Interviewer: What is the target?

Designer: A thioredoxin from Streptomyces, or possibly one domain of it. The site is an exposed strand with the hydrophobic surface and charged loops around it. All the structures and effects here come from computation, not experiment.

Interviewer: The target reads: MSLPSTRRFSKPRSPVLVAFGATWCGPCKQMEPILEDIAATYDGKAAVVRVDIDESPNTTRKYGIKSVPTHLMFRQGQKAGAQQGVTSKDTLVNLLDPLS

The starting minibinder reads: EREIDLPNHRFEVDDNRSYIVTPDGRRLATIENRGRLTRSEVINAFAAALAARGGDFRKARRELAEALRSLSDEEFARLFR

How do they meet?

Designer: The binder's third strand pairs with the target's backbone at Val48 and Arg50, while its first helix lies over the target's Val16, Phe20 and Phe74.

Interviewer: What does Arg27His + Phe57Leu + Arg61Met do to the binder?

Designer: It is expected to hurt. Position 27 only grazes the target either way. In the second helix, Met61 removes a like charge near the target's Arg13, but the smaller Leu57 loses phenylalanine's contact with the target's Gly77, and neither new residue finds a steady partner. The starting design remains the running best.

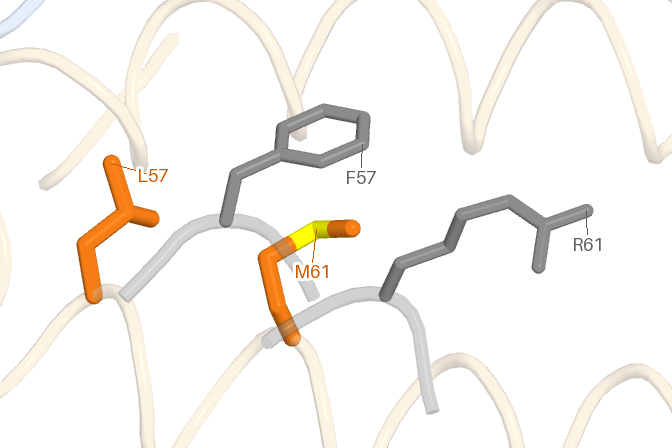
Phe57Leu and Arg61Met, with the old binder overlaid on the new pose and no target residue near enough to draw; close-ups show old side chains gray, new ones orange and target residues blue. In every panel, a dashed line is a polar contact in that particular model; the discussion ignores those that don't recur across predictions.

Interviewer: And Thr30Ile + Glu32His + Ala48Ile + Phe57Tyr?

Designer: Predicted affinity decreases sharply. Strand pairing survives at positions 30 and 32, but His32 trades a salt bridge with the target's Arg50 for a hydrogen bond to its Glu36. Ile48 extends to the target's Gly77, which Tyr57 still touches. The binder's Asn33 loses hydrogen bonds to the target's backbone, a possible cost that no single change can be blamed for.

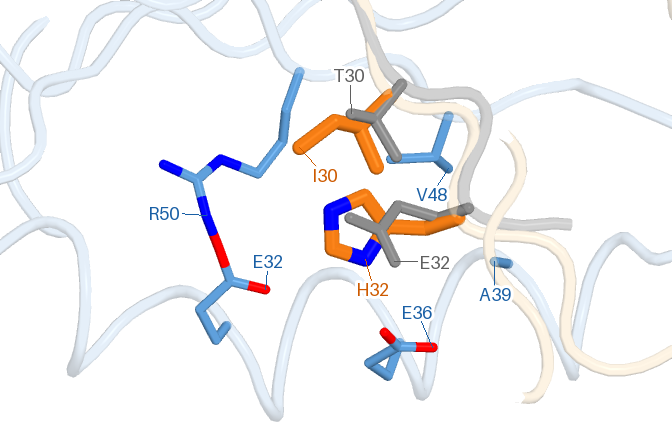
Glu32His and Thr30Ile near the target's Glu36, Val48 and Arg50.

Interviewer: How about Arg17His + Glu32Ile + Ala48Ile?

Designer: A predicted gain, and the new running best. The binder's Arg17 and Glu32 each had a salt bridge, but each also sat near a like charge, the target's Arg50 and Glu36 respectively. Now His17 hydrogen-bonds to that Glu36, and Ile32 rests against the target's Glu36, Ala39 and Val48. Relieving repulsion may outweigh losing the bridges. Ile48 puts a larger hydrophobic group on the target's Val16 and Phe74.

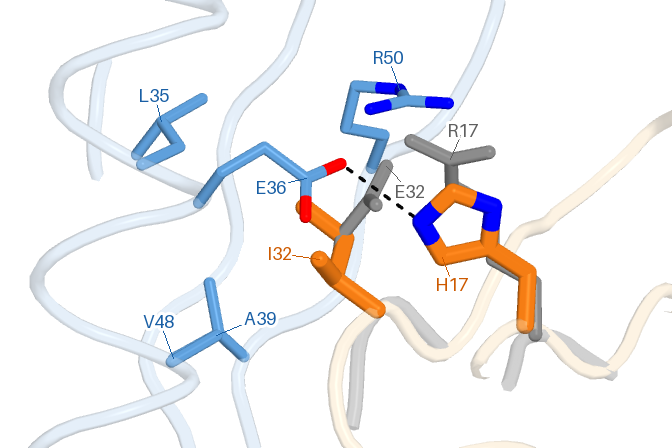
Glu32Ile and Arg17His beside the target's Glu36, Ala39, Val48 and Arg50.

Interviewer: What follows from adding Asn44Glu + Ala52Val?

Designer: Predicted affinity increases, so both carry forward. These sit on the binder's first helix. Asn44 hardly reached the target, whereas Glu44 forms a salt bridge with its Arg13 and a hydrogen bond to its Gly77 backbone. Val52 keeps alanine's contacts with the target's Phe20 and Tyr63 and adds Val51 and Phe74, apparently filling that hydrophobic patch better.

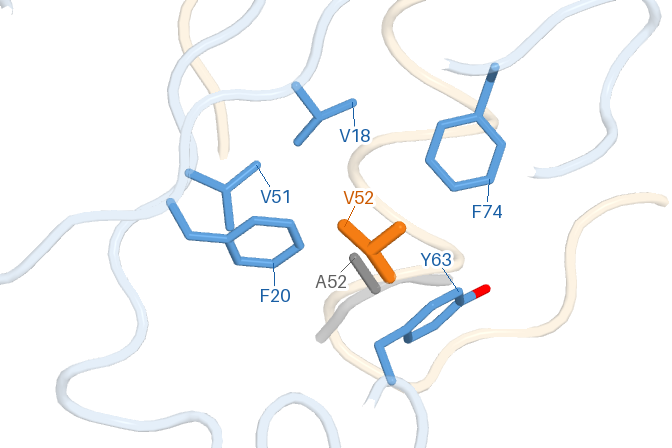
Ala52Val among the target's Phe20, Val51, Tyr63 and Phe74.

Interviewer: What about Arg26Lys + Ala49Ile?

Designer: That is predicted to be severely damaging. In its loop, Lys26 touches the target's Glu55 without arginine's salt bridge. On the helix, Ile49 reaches the target's Val18, Val49 and Val51, where alanine made little contact. Yet the binder's Thr30, Asn33 and Arg36 all lose contacts, so the extra bulk may shift how it sits.

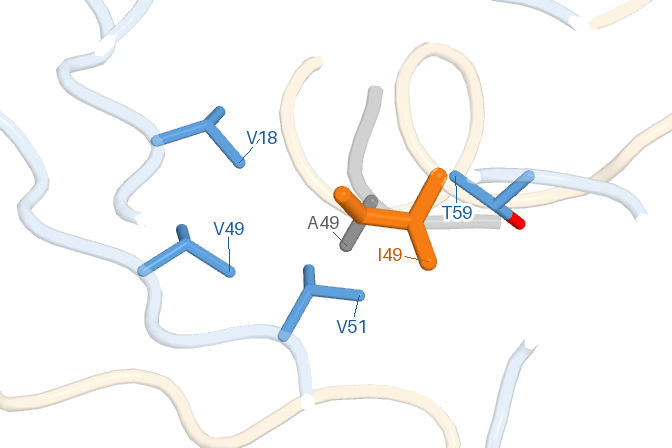
Ala49Ile facing the target's Val18, Val49, Val51 and Thr59.

Interviewer: And Asn33His + Leu37Gln?

Designer: A predicted loss. Both lie in the loop after the binder's third strand. Asn33's amide bonded to the target's backbone at Ala39, Ala46 and Val48, and Leu37 leaned on the target's Ala47. Neither replacement holds a steady contact, and the binder's Arg36 lets go of the target's Asp43, suggesting a loosened loop.

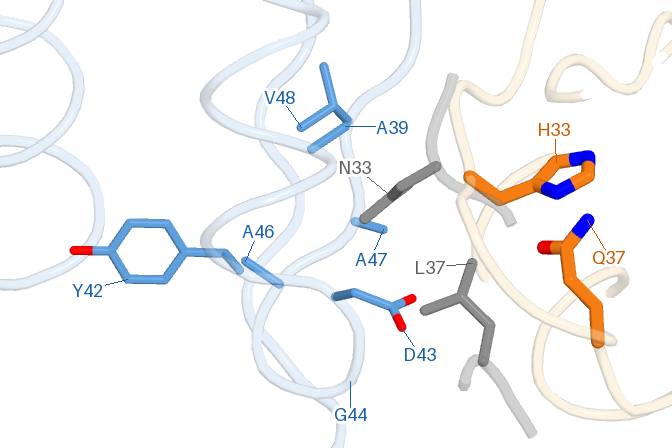
Asn33His and Leu37Gln near the target's Ala39, Asp43, Ala46, Ala47 and Val48.

Interviewer: How does Glu1Ile + Arg61Phe fare?

Designer: It is expected to hurt. The binder's first residue has no lasting contact either way, and Phe61 removes a like charge near the target's Arg13 without gaining a partner. Hydrogen bonds to the target's Asp43 and Gly77 disappear elsewhere, but the changed residues' own contacts don't explain the result.

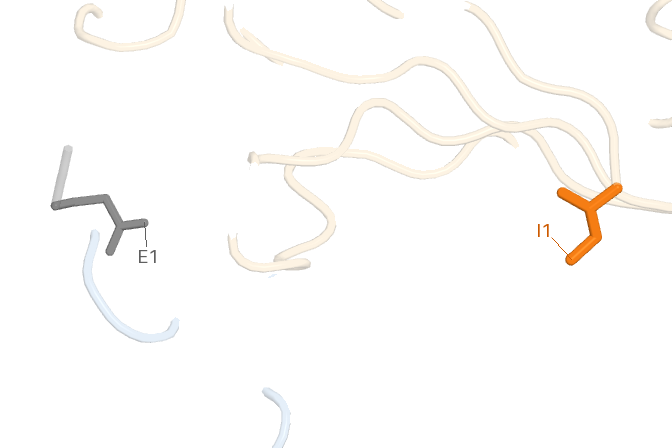
Glu1Ile, with the old binder overlaid on the new pose and no target residue close enough to show.

Interviewer: And Glu1Arg + Arg53Gln?

Designer: Predicted affinity decreases. Position 1 again stays clear of the target. At the end of the binder's first helix, Gln53 keeps the hydrogen bond to the target's Ser56 but gives up arginine's contacts with its Val51 and Asp52 backbone. That may contribute, though this pair cannot show that arginine is needed.

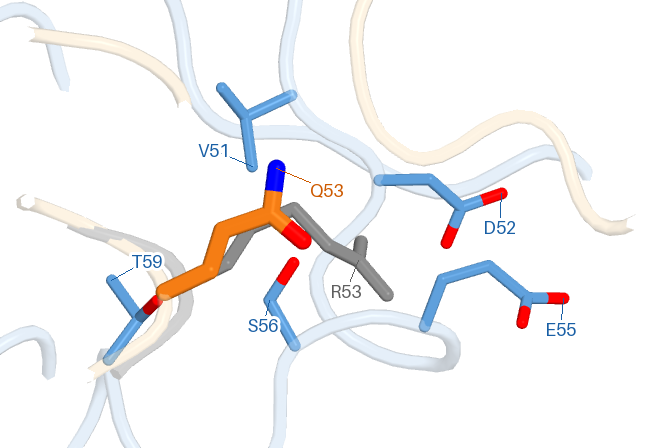
Arg53Gln beside the target's Val51, Asp52 and Ser56.

Interviewer: What happens with Asn33His + Arg36Ile?

Designer: The pair is predicted to be damaging. His33 only brushes the target's Ala39, again without asparagine's hydrogen bonds, perhaps because the ring fits poorly there. Ile36 loses both the side-chain contact and the backbone hydrogen bond that Arg36 made with the target's Asp43.

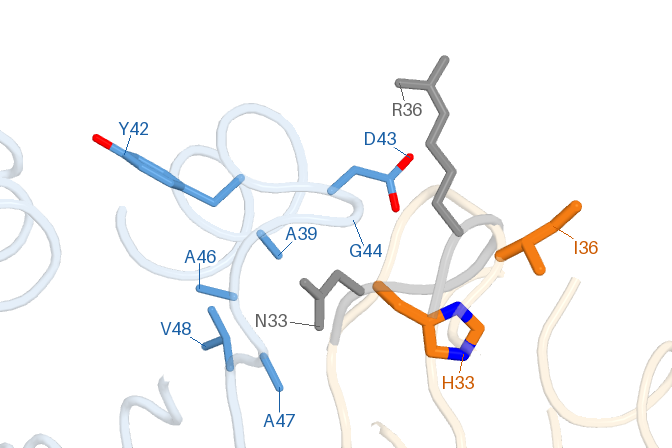
Asn33His and Arg36Ile near the target's Ala39, Asp43, Ala46 and Val48.

Interviewer: What of His17Tyr + Glu41Val?

Designer: That is a predicted loss against the running best. On the second strand, Tyr17 preserves the hydrogen bond to the target's Glu36. On the helix, Val41 touches the target's Ala47 but cannot replace glutamate's salt bridge with its Lys11 or hydrogen bond to its Ser14, which seems the likelier cost.

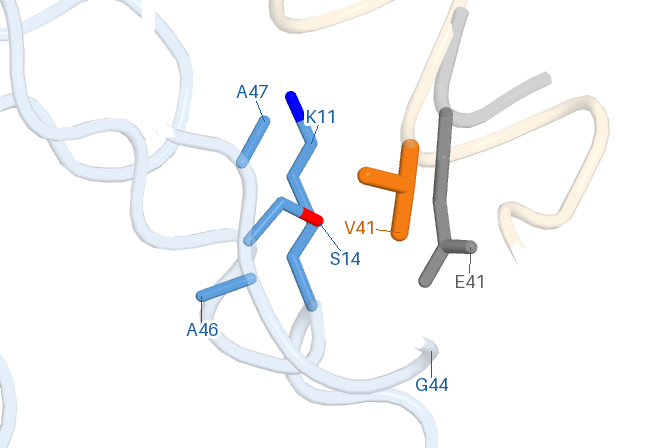
Glu41Val near the target's Lys11, Ser14 and Ala47.

Interviewer: And Leu28His + Arg36Gln + Leu37Glu?

Designer: A large predicted loss, with no reliable binding pose, so the new contacts are unknown. Previously, the strand residue Leu28 skimmed the target's Val51, while Arg36 and Leu37 met its Asp43 and Ala47. Removing a positive charge and adding a negative one near that aspartate could be unfavorable.

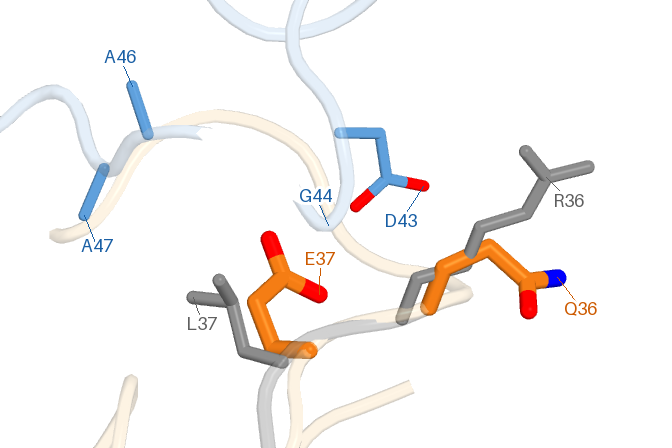
Arg36Gln and Leu37Glu with the target's Asp43 and Ala47.

Interviewer: How about Ala29Val + Ile31Leu + Glu41Gln + Arg53Ala?

Designer: This is predicted to be advantageous and becomes the running best. On the third strand, Val29 stays peripheral, while Leu31 settles onto the target's Val49, which isoleucine only grazed. Gln41 gives up the salt bridge but still bonds to the target's Ser14 and adds its Gly44 backbone. Ala53 sheds arginine's hydrogen bonds, so those appear dispensable, as do the binder's Asn33 contacts, which fade too. Meanwhile the binder's Leu28 pairs with the target's Asp52 backbone, extending the shared sheet. The credit belongs to the combination.

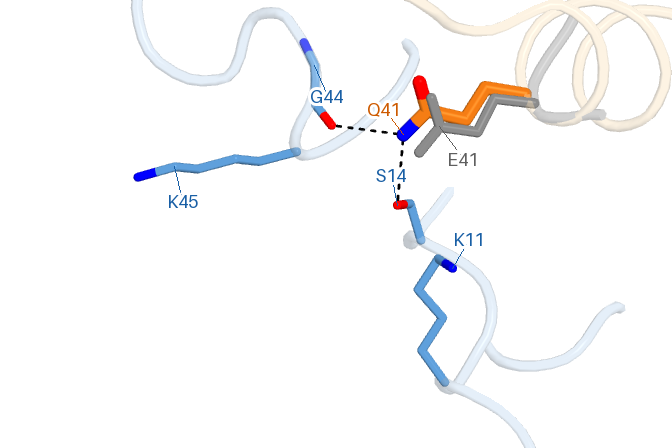
Glu41Gln beside the target's Lys11, Ser14 and Gly44.

Interviewer: What does Ile32Glu + Gln41Ile + Ile48Val + Arg58Ala do?

Designer: It is expected to hurt badly. Glu32 regains the salt bridge with the target's Arg50, but again sits near its acidic Glu36, which loses its hydrogen bond to the binder's His17. Ile41 cannot make glutamine's hydrogen bonds, Val48 offers less bulk to the target's Val16 and Phe74, and position 58 stays out of contact. This fits a preference for uncharged 32 and polar 41, without isolating either.

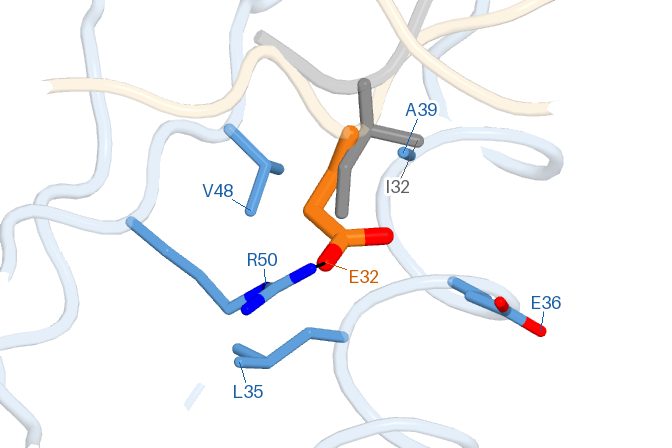
Ile32Glu among the target's Leu35, Glu36, Val48 and Arg50.

Interviewer: And Arg27Asn + Ala49Val + Gly54Val?

Designer: Predicted affinity decreases. The loop positions 27 and 54 make little contact before or after. The binder's new Val49 meets the target's Thr59, whereas alanine lay against the target's Val49. Both the strand pairing and the salt bridge at the target's Asp52 and Glu55, respectively, are lost. As with isoleucine, a branched residue at 49 may displace the binder.

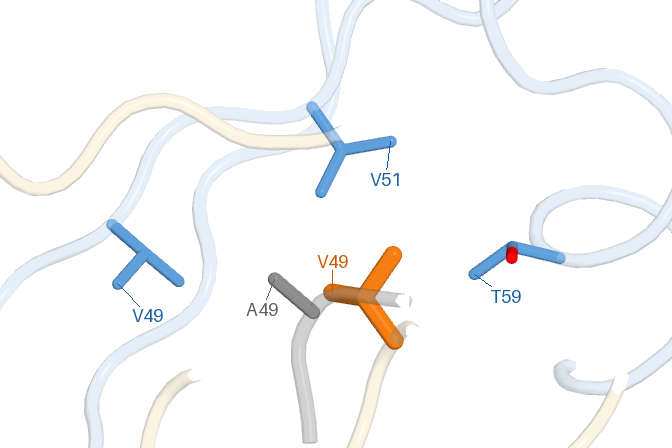
Ala49Val near the target's Val49, Val51 and Thr59.

Interviewer: What about Ile20Val + Thr22Ser + Leu37Gln + Val52Ala?

Designer: That is predicted to be highly damaging. Strand position 20 makes no steady contact either way. Ser22 mostly loses threonine's contact with the target's Glu55, and Gln37 leaves the target's Ala47. Ala52 still touches the target's Phe20, Tyr63 and Phe74, but with less side chain. Thinner packing at several places is a plausible cause.

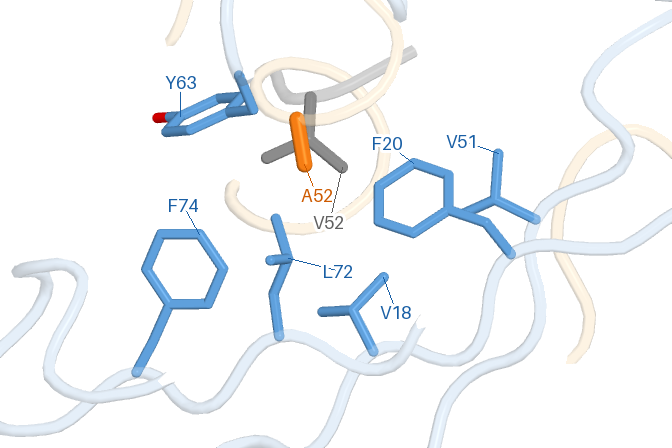
Val52Ala facing the target's Phe20, Tyr63 and Phe74.

Interviewer: And Arg34Tyr + Leu37Tyr + Ala53Tyr?

Designer: A predicted loss, although contacts spread. Tyr34 keeps the loop against the target's Ala39, Ala40 and Asp43 and bonds to its Glu36. Tyr37 reaches beyond the target's Ala47 to Asp43, Gly44 and Ala46, and Tyr53 covers its Val51, Glu55 and Ser56. However, the binder's Leu28 no longer pairs with the target's Asp52, so the rings may be gaining contact at the expense of fit.

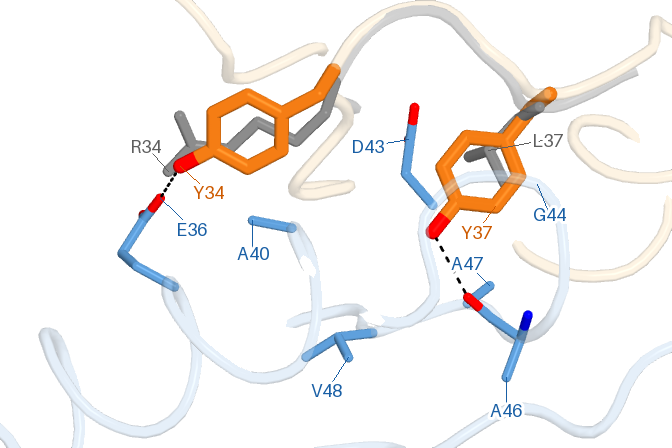
Leu37Tyr and Arg34Tyr near the target's Glu36, Ala40, Asp43 and Ala47.

Interviewer: Which design comes out best overall?

Designer: The one carrying Arg17His + Ala29Val + Ile31Leu + Glu32Ile + Glu41Gln + Asn44Glu + Ala48Ile + Ala52Val + Arg53Ala. Its modelled interface is confident, with a large predicted gain over the start.

Its sequence is: EREIDLPNHRFEVDDNHSYIVTPDGRRLVTLINRGRLTRSQVIEAFAIALAVAGGDFRKARRELAEALRSLSDEEFARLFR

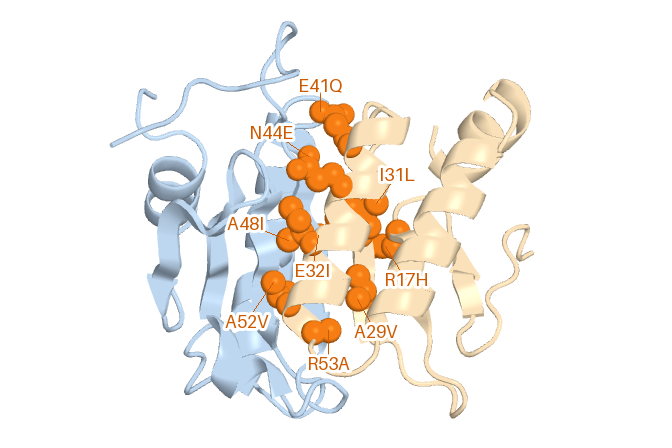
The whole final complex, target pale blue and binder pale orange, with side chains that differ from the start as orange spheres.

Interviewer: So what does this target want from a binder?

Designer: The changes came in groups, so preferences at single positions are inferences. The predictions favor a strand whose positions 28, 30 and 32 pair with the target's Asp52, Arg50 and Val48, with hydrophobic Leu31 and Ile32. On the helix, they favor Ile48 and Val52 over the target's hydrophobic patch around Phe74, with small alanines at 49 and 53.

Around that core, they favor the binder's His17, Arg26, Gln41 and Glu44 as polar partners for the target's Glu36, Glu55, Ser14 and Arg13, and its Arg36 and Leu37 against the target's Asp43 and Ala47. They disfavor glutamate at 32, histidine at 33, hydrophobic residues at 41, branched residues at 49, and added bulk that costs strand pairing.